The binder covered a surface of Ribonuclease D from Rikenellaceae made mostly of loops. One loop presented a phenylalanine among polar and basic residues, and another mixed small hydrophobic side chains with lysine and arginine before leading into a helix. The binder, an 85-residue minibinder, lay against this surface with two helices. All structures and binding effects described here were inferred by computation, and none was observed experimentally.

Target sequence: MYQATITNDEINEMPVGHFPGRVLVVDSEQTMREAEAVLEGATLVGYDTETRPSFQKGTKYGMALVQISTADTALLFRVKLMPLSETVRAVLSSPDVIKVGAAIRDDIRGMHKVAEFRPAGFIDLQAVVRRWGIEELSVKKMAAIVLGIKVSKAQRLTNWEAVRLTEPQQDYAAMDAWVCREIYLRLRADNAALMDEAEKTLLRQQPEGEIPSKRKTQSRRGGRRGVPRRYRRREPAASGGVAETAPNPIPEKPHGNTDPAAR

Starting binder: SRSSAELRELILQLLQMLEFFADMIRLARQMARRAARGRGGDGDRDDRDRDRERDRKRLREAREVFAEMIREFMERLERYRRARQ

Co-folded model of the target and the binder:
Amino acid sequence: MYQATITNDEINEMPVGHFPGRVLVVDSEQTMREAEAVLEGATLVGYDTETRPSFQKGTKYGMALVQISTADTALLFRVKLMPLSETVRAVLSSPDVIKVGAAIRDDIRGMHKVAEFRPAGFIDLQAVVRRWGIEELSVKKMAAIVLGIKVSKAQRLTNWEAVRLTEPQQDYAAMDAWVCREIYLRLRADNAALMDEAEKTLLRQQPEGEIPSKRKTQSRRGGRRGVPRRYRRREPAASGGVAETAPNPIPEKPHGNTDPAAR
Amino acid sequence: SRSSAELRELILQLLQMLEFFADMIRLARQMARRAARGRGGDGDRDDRDRDRERDRKRLREAREVFAEMIREFMERLERYRRARQ
């Protein structure tokens, strides 16, 4: 059904995809409350993160953006400006909400530096798509094969810690999360039983729920009291995440008017 | 106005592209400094080779991203220009 591989030349002939819905940049208590309202009752979301790339050895930036996308609204949480609320963390921990991403193990690992939560309900498209004969693992190529659209790479290495995110940055970040959701839906529509089988396997083994906490606990005291200590007791801000107040002064307001939600 | 907001957005994007270009220059200078220091001690040889290969990969990737940034910016600029005709 789906082609196994795709070339950049084939992708370049496809229409460029743009996020068709509303983008909400979450950087204040008001925008956090709006984001919580969008997530109320959600059962399937796309998930991604962005980190400012380092072009200099010895410099490493923390996570700057967590994206959660519904069908029509992309929530861009600027986690260096404001920590994820308990409600949002509960969505990330809920087995009743499926979060679809690509290569999510590294993303979740990075998130534990900025937020404390027990991952549940995560589906990694890279662990799924081969069942449909797809051998490509990048979001750009999976989106081209499954959805027939080009997802731009133009913003991938931009400064995600910029005072104001540009409209292309917002569209890119929204698209990366949203297309994961749309790929999942298309694959499920083509073969729901195959997706059900994939989910049984993948949802039993969440990326961060087994290994780091168990290894440390076993060497310390082996204390398992029915709740992973890392999820409940860890202070993401204390571990040096963006949940701290900004280490450097954050500009009062972004210049320009291209991102009203970032105010 | 709407036209003024679009122009400001284009200027912001250009400034981001210039920042990215400066980062690429910074990486290239880092690579040149490592090539000049290629006479380190024996114990660091494998680390230097890994660092150089990592830098080469990053530069290739950065150049590809920059080319796409340019294409997208030129398309937005052309749409802006056509809308004003």

Each variant was built on and compared with the reference, the best design up to that point. Mutated residues always belong to the binder, and the partners they contact to the target.

## Variant 1: A5T, V65L

Ala5, in the first helix, had no steady partner, while Val65, in the second, packed on the target's Ala154 and Leu157. Introducing A5T and V65L loosened the binder's predicted grip.

Thr5 stayed free. Leu65 traded Ala154 for Lys153 and Arg156, the pose shifted, and binder Phe20 left target Phe55. The longer leucine may have displaced the binder, although it was not tested alone.

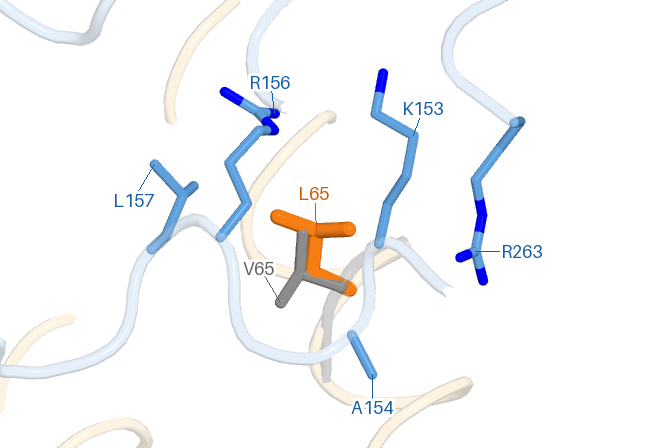
V65L near target Lys153, Ala154, Arg156 and Leu157, with the old side chain gray, the new one orange and target residues blue. The close-ups each come from a single predicted structure, whose polar contacts are dashed; the text follows the consensus of the predictions, so the two can differ.

## Variant 2: F21A, D51E, R52Q

The binder's Phe21 and Arg52 had no lasting contacts, and its Asp51 formed a salt bridge with the target's Lys57. With F21A, D51E and R52Q, the binder was a predicted hit comparable to the reference, which was retained.

The pose moved, and none of the new residues held a contact. The salt bridge was apparently dispensable, as exposed ion pairs often are.

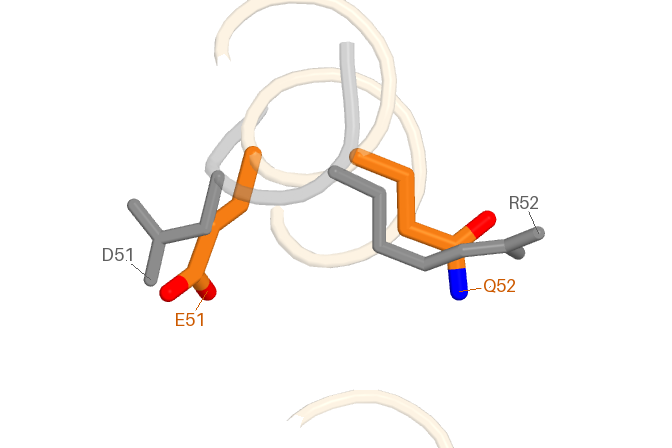
D51E and R52Q, with no target residue close enough to be drawn.

## Variant 3: A5L, Q30N, E68K

Ala5 was free, and Gln30 touched the target's Gln56 and hydrogen-bonded to its Lys57 backbone. Glu68 lay along Ser152, Lys153 and Ala154, hydrogen-bonding to the serine and the lysine's backbone. The A5L, Q30N, E68K variant's predicted affinity sank far below the reference.

No reliable pose emerged. Placing a positive charge beside target Lys153 was a plausible cause, as was shortening Gln30.

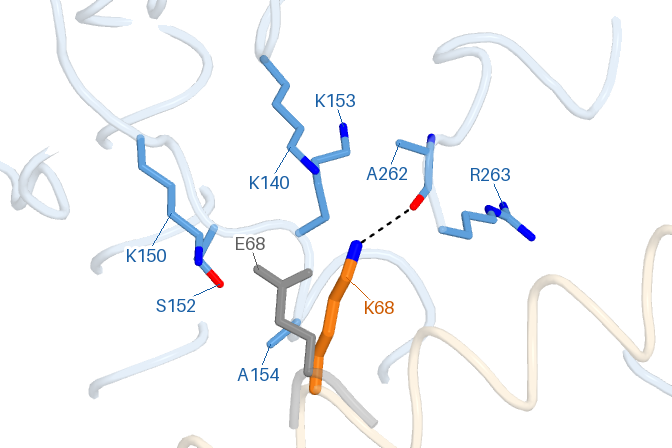
E68K near target Lys150, Ser152, Lys153 and Ala154.

## Variant 4: L12N

Leu12, in the first helix, rested on the target's Thr166. When L12N was applied, predicted binding went up, and this variant became the reference.

Asn12 packed on Arg164 and hydrogen-bonded to its backbone. In the shifted pose, binder Gln16 also bonded to that backbone, while binder Glu68 lost its hydrogen bonds. A small amide probably suited this polar edge because it could pair with exposed backbone, which leucine's side chain cannot do.

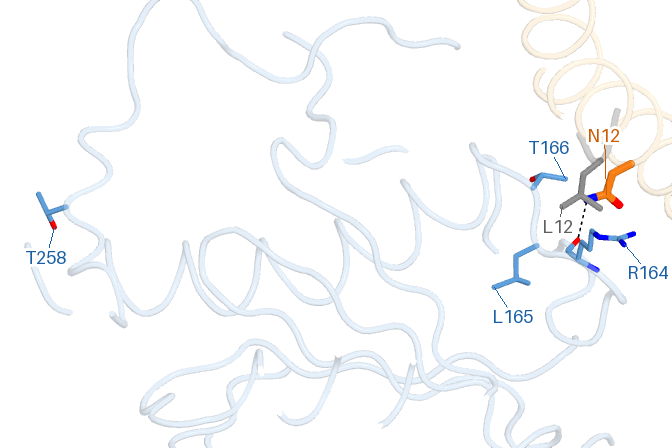
L12N near target Arg164, Leu165 and Thr166.

## Variant 5: L27F, E61D

Leu27 only grazed the target's Phe55, and Glu61 formed a salt bridge with Arg156. Together, L27F and E61D greatly loosened the modelled grip.

Phe27 packed on Phe55, but Asp61 merely brushed Arg156 and Leu157, and binder Asn12 lost its backbone bond. Aspartate, one carbon shorter than glutamate, probably could not reach well enough to keep the salt bridge.

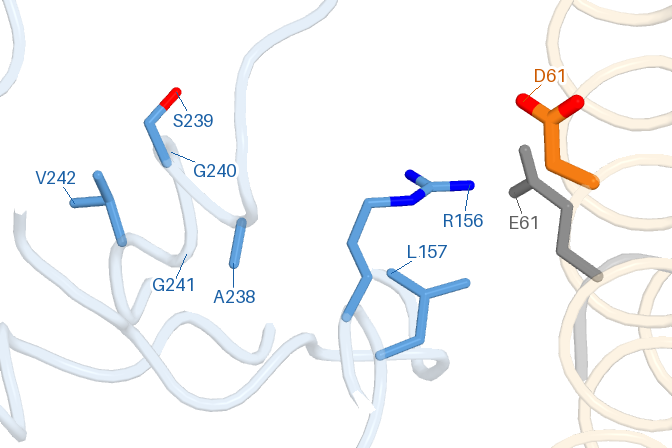
E61D near target Arg156 and Leu157.

## Variant 6: E19S, E72M

Glu19 formed a salt bridge with the target's Arg52 and a hydrogen bond with Asn159. Glu72 bonded to Gln155 and lay against Pro168. The binder with E19S and E72M was a weaker predicted hit than the reference.

Ser19 hardly reached Asn159, and Met72 kept only the proline contact. Both mutations removed an acid and its polar interactions, so either could have been responsible.

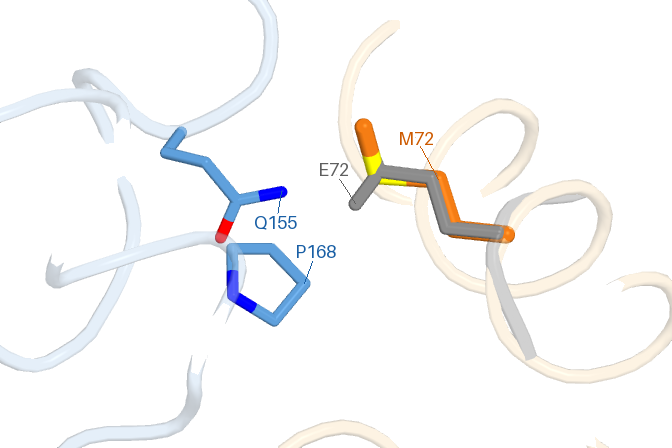
E72M near target Gln155 and Pro168.

## Variant 7: Q13E, V65I

Gln13 packed on the target's Thr166 and Pro168, and Val65 on Ala154 and Leu157. The computed affinity of the Q13E, V65I variant fell below the reference.

Both new residues kept those partners, but the pose shifted. Binder Glu68 regained its hydrogen bonds, while Asn12 lost its own and binder Arg76 lost a salt bridge to target Glu167. Another acid near Glu167 may have been unfavorable, though the isoleucine could also have contributed.

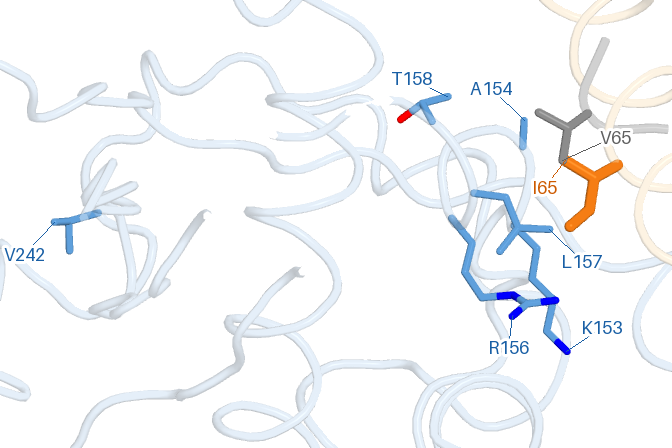
V65I near target Ala154, Leu157 and Thr158.

## Variant 8: D51E, V65I

Asp51 had no steady partner in this reference, and Val65 touched the target's Ala154 and Leu157. With D51E and V65I applied, predicted binding went down.

Glu51 remained free, and Ile65 kept Leu157 but lost Ala154. Since D51E had been tolerated in variant 2, the likelier cause was an imperfect fit of isoleucine in this setting.

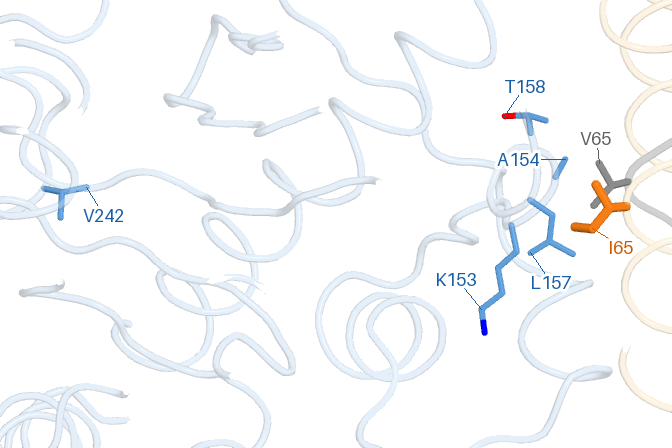
V65I near target Lys153, Ala154 and Leu157.

## Variant 9: K57H

The binder's Lys57, in the second helix, made no persistent target contact. K57H left the predicted grip about as it was and was not carried forward.

His57 found no partner either, consistent with a position outside the interface.

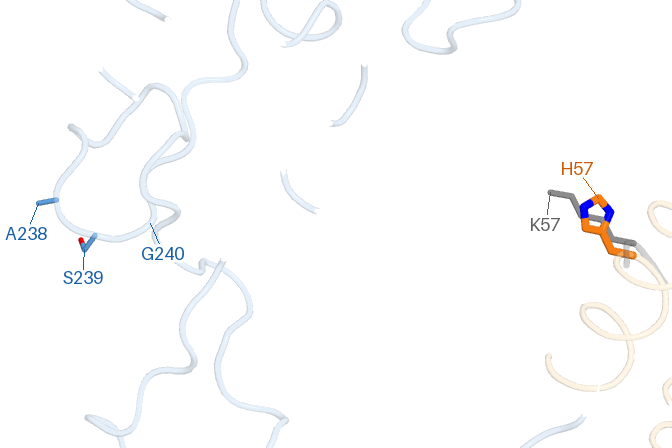
K57H near target Ala238, Ser239 and Gly240.

## Variant 10: E68Q

Glu68 now packed only on the target's Ala154. The binder with E68Q was a computed hit on a par with the reference, which stayed in place.

Gln68 kept the same contact. The two side chains have similar shapes, so the negative charge seemed to add little here.

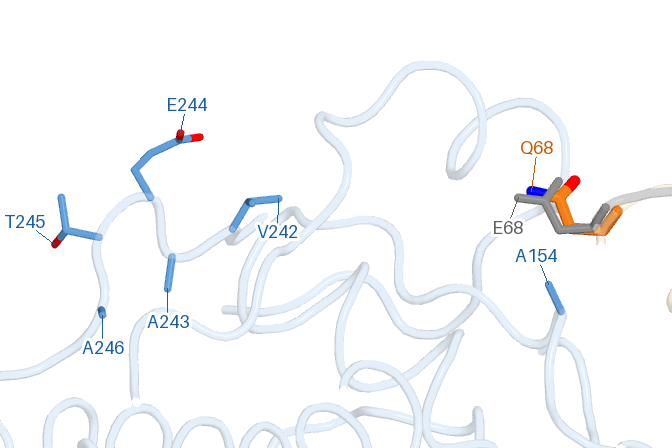
E68Q near target Ala154 and Val242.

## Variant 11: E61N, E64V, E72M

Glu61 paired with the target's Arg156, Glu64 had no regular partner, and Glu72 contacted Gln155 and Pro168. The E61N, E64V, E72M variant's expected affinity dropped far below the reference.

The binder could not be placed with confidence. Removing three acids from the helix facing a basic loop may have cost too much charge complementarity, but no single mutation could be blamed.

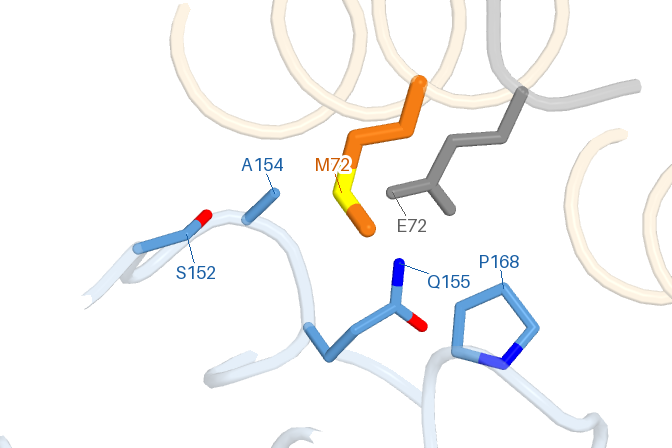
E72M near target Ser152, Ala154, Gln155 and Pro168.

## Variant 12: R58K, V65I, E68I

Arg58 hydrogen-bonded to the backbone of the target's Ser54. Val65 packed on Ala154 and Leu157, and Glu68 on Ala154. When R58K, V65I and E68I were applied, predicted binding rose, and all three entered the reference.

Lys58 kept the backbone bond and added packing on Phe55, while both isoleucines retained their predecessors' partners. In the first helix, Phe20, Leu27 and Gln30 gained contacts with target Thr158, Phe55 and Lys57, respectively. Fuller packing around Phe55 may have helped. Ile65 had appeared in two weaker variants, so its effect possibly depended on its neighbors.

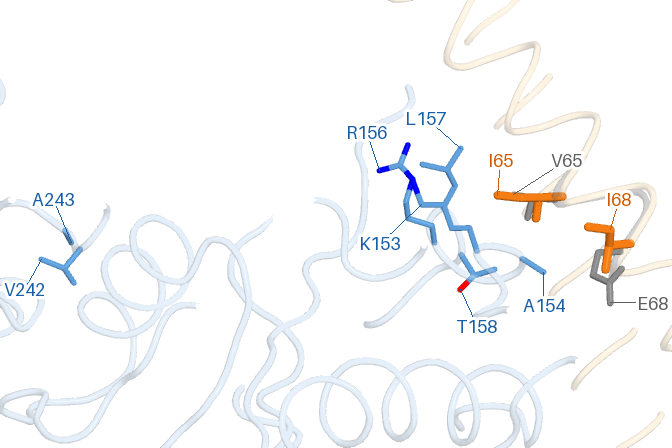
V65I and E68I near target Lys153, Ala154, Arg156 and Leu157.

## Variant 13: E9K, F20W

Glu9 packed on the target's Thr166 and Glu167 and bonded to the Glu167 backbone, despite their like charges. Phe20 sat against Phe55, Leu157 and Thr158. E9K and F20W sharply weakened the predicted grip.

No trustworthy pose was found. Although lysine might seem a better match for Glu167, it could have sacrificed the backbone bond, and tryptophan may have been too large for the hydrophobic center.

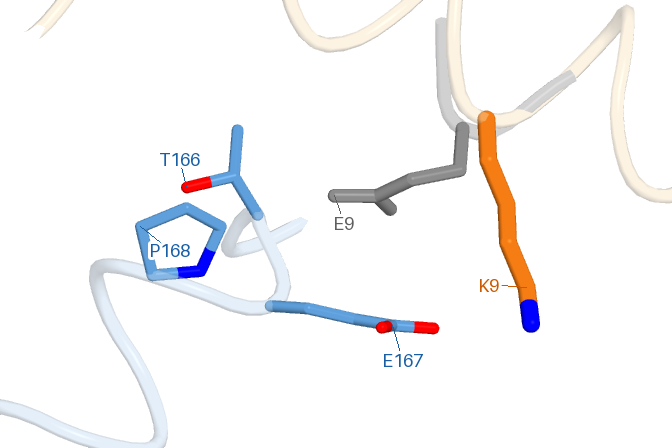
E9K near target Thr166, Glu167 and Pro168, with the variant laid onto the earlier pose.

## Variant 14: F20L, L27F

Phe20 touched the target's Phe55, Leu157 and Thr158, and Leu27 touched Phe55. The binder with F20L and L27F was a stronger predicted hit and replaced the reference.

Leu20 kept Phe55 and Leu157, and Phe27 packed on Phe55. As the pose shifted, binder Ala62 also reached Phe55. Binder Asn12 and Gln16 lost their bonds to the Arg164 backbone, and Gln16 bonded to the Asn159 backbone instead. Moving the aromatic bulk two helical turns along may have enclosed Phe55 better. This also pointed to E61D as the likelier problem in variant 5.

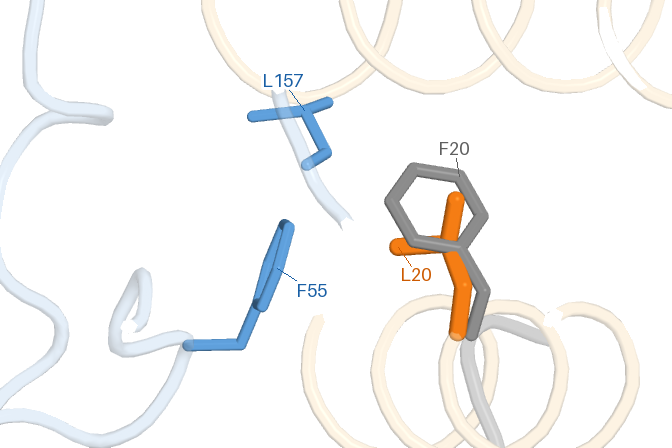
F20L near target Phe55 and Leu157.

## Variant 15: E9L, D23G, E64D

Glu9 held the target's Thr166 and Glu167, Asp23 packed on Phe55, and Glu64 now formed a salt bridge with Lys153. The E9L, D23G, E64D variant's modelled affinity fell far below the reference.

Leu9 and Gly23 scarcely touched Glu167 and Phe55, respectively, and Asp64 lost the salt bridge. The pose shifted, and binder Gln16 lost its bond to target Gln169. Each mutation gave up an interaction, and glycine may also have destabilized the first helix.

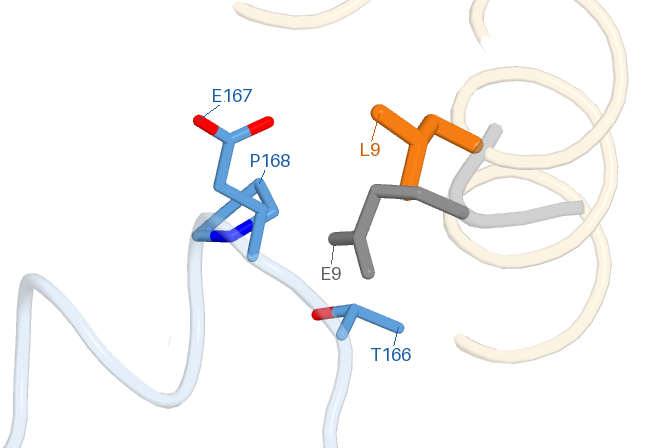
E9L near target Thr166, Glu167 and Pro168.

## Variant 16: I68E, R79A

Ile68 packed on the target's Lys153 and Ala154, while Arg79 had no steady contact. With I68E and R79A applied, predicted binding stayed about flat, and the reference was kept.

Glu68 preserved the packing and added hydrogen bonds to Ser152 and the Lys153 backbone, while Ala79 remained free. The cost of stripping water from the acid may have offset those bonds.

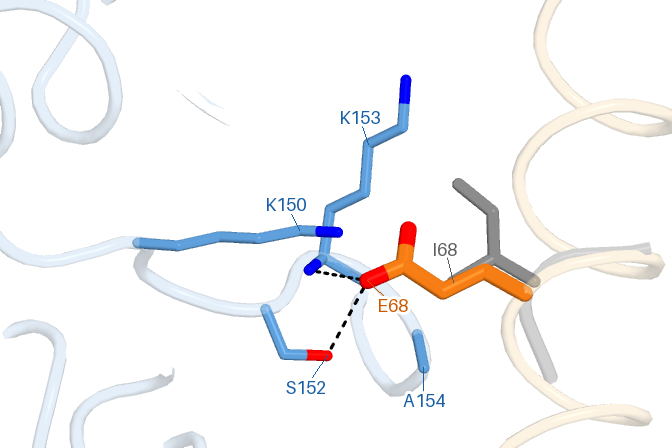
I68E near target Ser152, Lys153 and Ala154.

## Variant 17: D23F, I65W, R76F

Asp23 lay against the target's Phe55, Arg76 against Pro168, and Ile65 against Lys153, Ala154, Arg156 and Leu157. D23F, I65W and R76F loosened the computed grip severely.

The prediction did not settle on a dependable pose. Three aromatic side chains probably crowded the interface, perhaps most at the closely surrounded position 65.

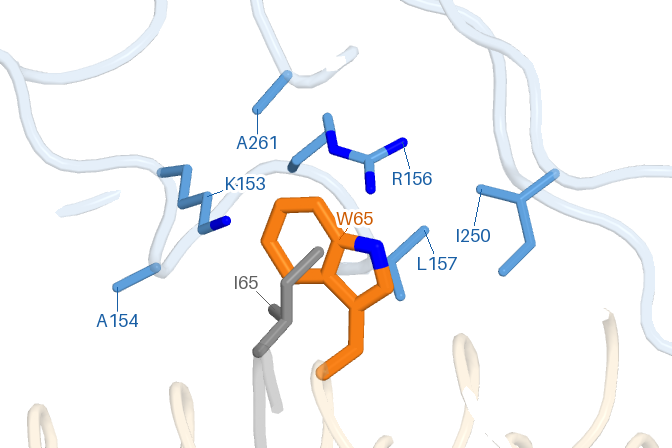
I65W near target Lys153, Ala154, Arg156 and Leu157, with the variant laid onto the earlier pose.

## The final design

Variant 14 was the best overall, carrying L12N, F20L, L27F, R58K, V65I and E68I. It was predicted to bind far better than the starting design, with a confidently modelled interface.

Final binder: SRSSAELRELINQLLQMLELFADMIRFARQMARRAARGRGGDGDRDDRDRDRERDRKKLREAREIFAIMIREFMERLERYRRARQ

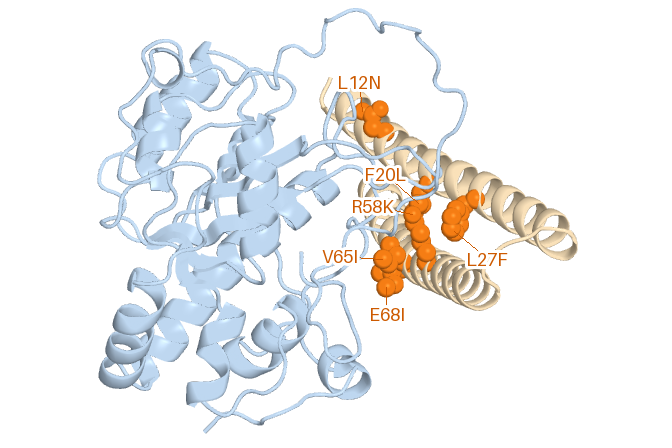
The final complex, with the target pale blue, the binder pale orange and the side chains that differ from the start as orange spheres.

The predictions favored close packing around the target's Phe55, supplied by binder Leu20, Asp23, Phe27, Lys58 and Ala62. Against target Ala154 and Leu157 they favored a modest, branched side chain at binder position 65, with isoleucine succeeding in only one combination. Binder position 68 accepted isoleucine, glutamate or glutamine.

Around this center, the predictions favored polar side chains with enough reach: binder Glu9 for the target's Glu167 backbone, Gln16 for Asn159 and Gln169, Glu19 for Arg52, Glu64 for Lys153 and Glu72 for the loop around Ser152. Both variants that replaced binder Glu61 did much worse, although its Arg156 salt bridge was absent from the final model. Asparagine at position 12 gave the only predicted gain traceable to a single mutation, yet it too ended without a steady contact.

The predictions argued against tryptophan at binder positions 20 and 65, glycine at 23, lysine at 68, and shortening or removing the interface glutamates at 9, 19, 61, 64 and 72. These cautions all came from combined mutations, so each individual effect remained an inference.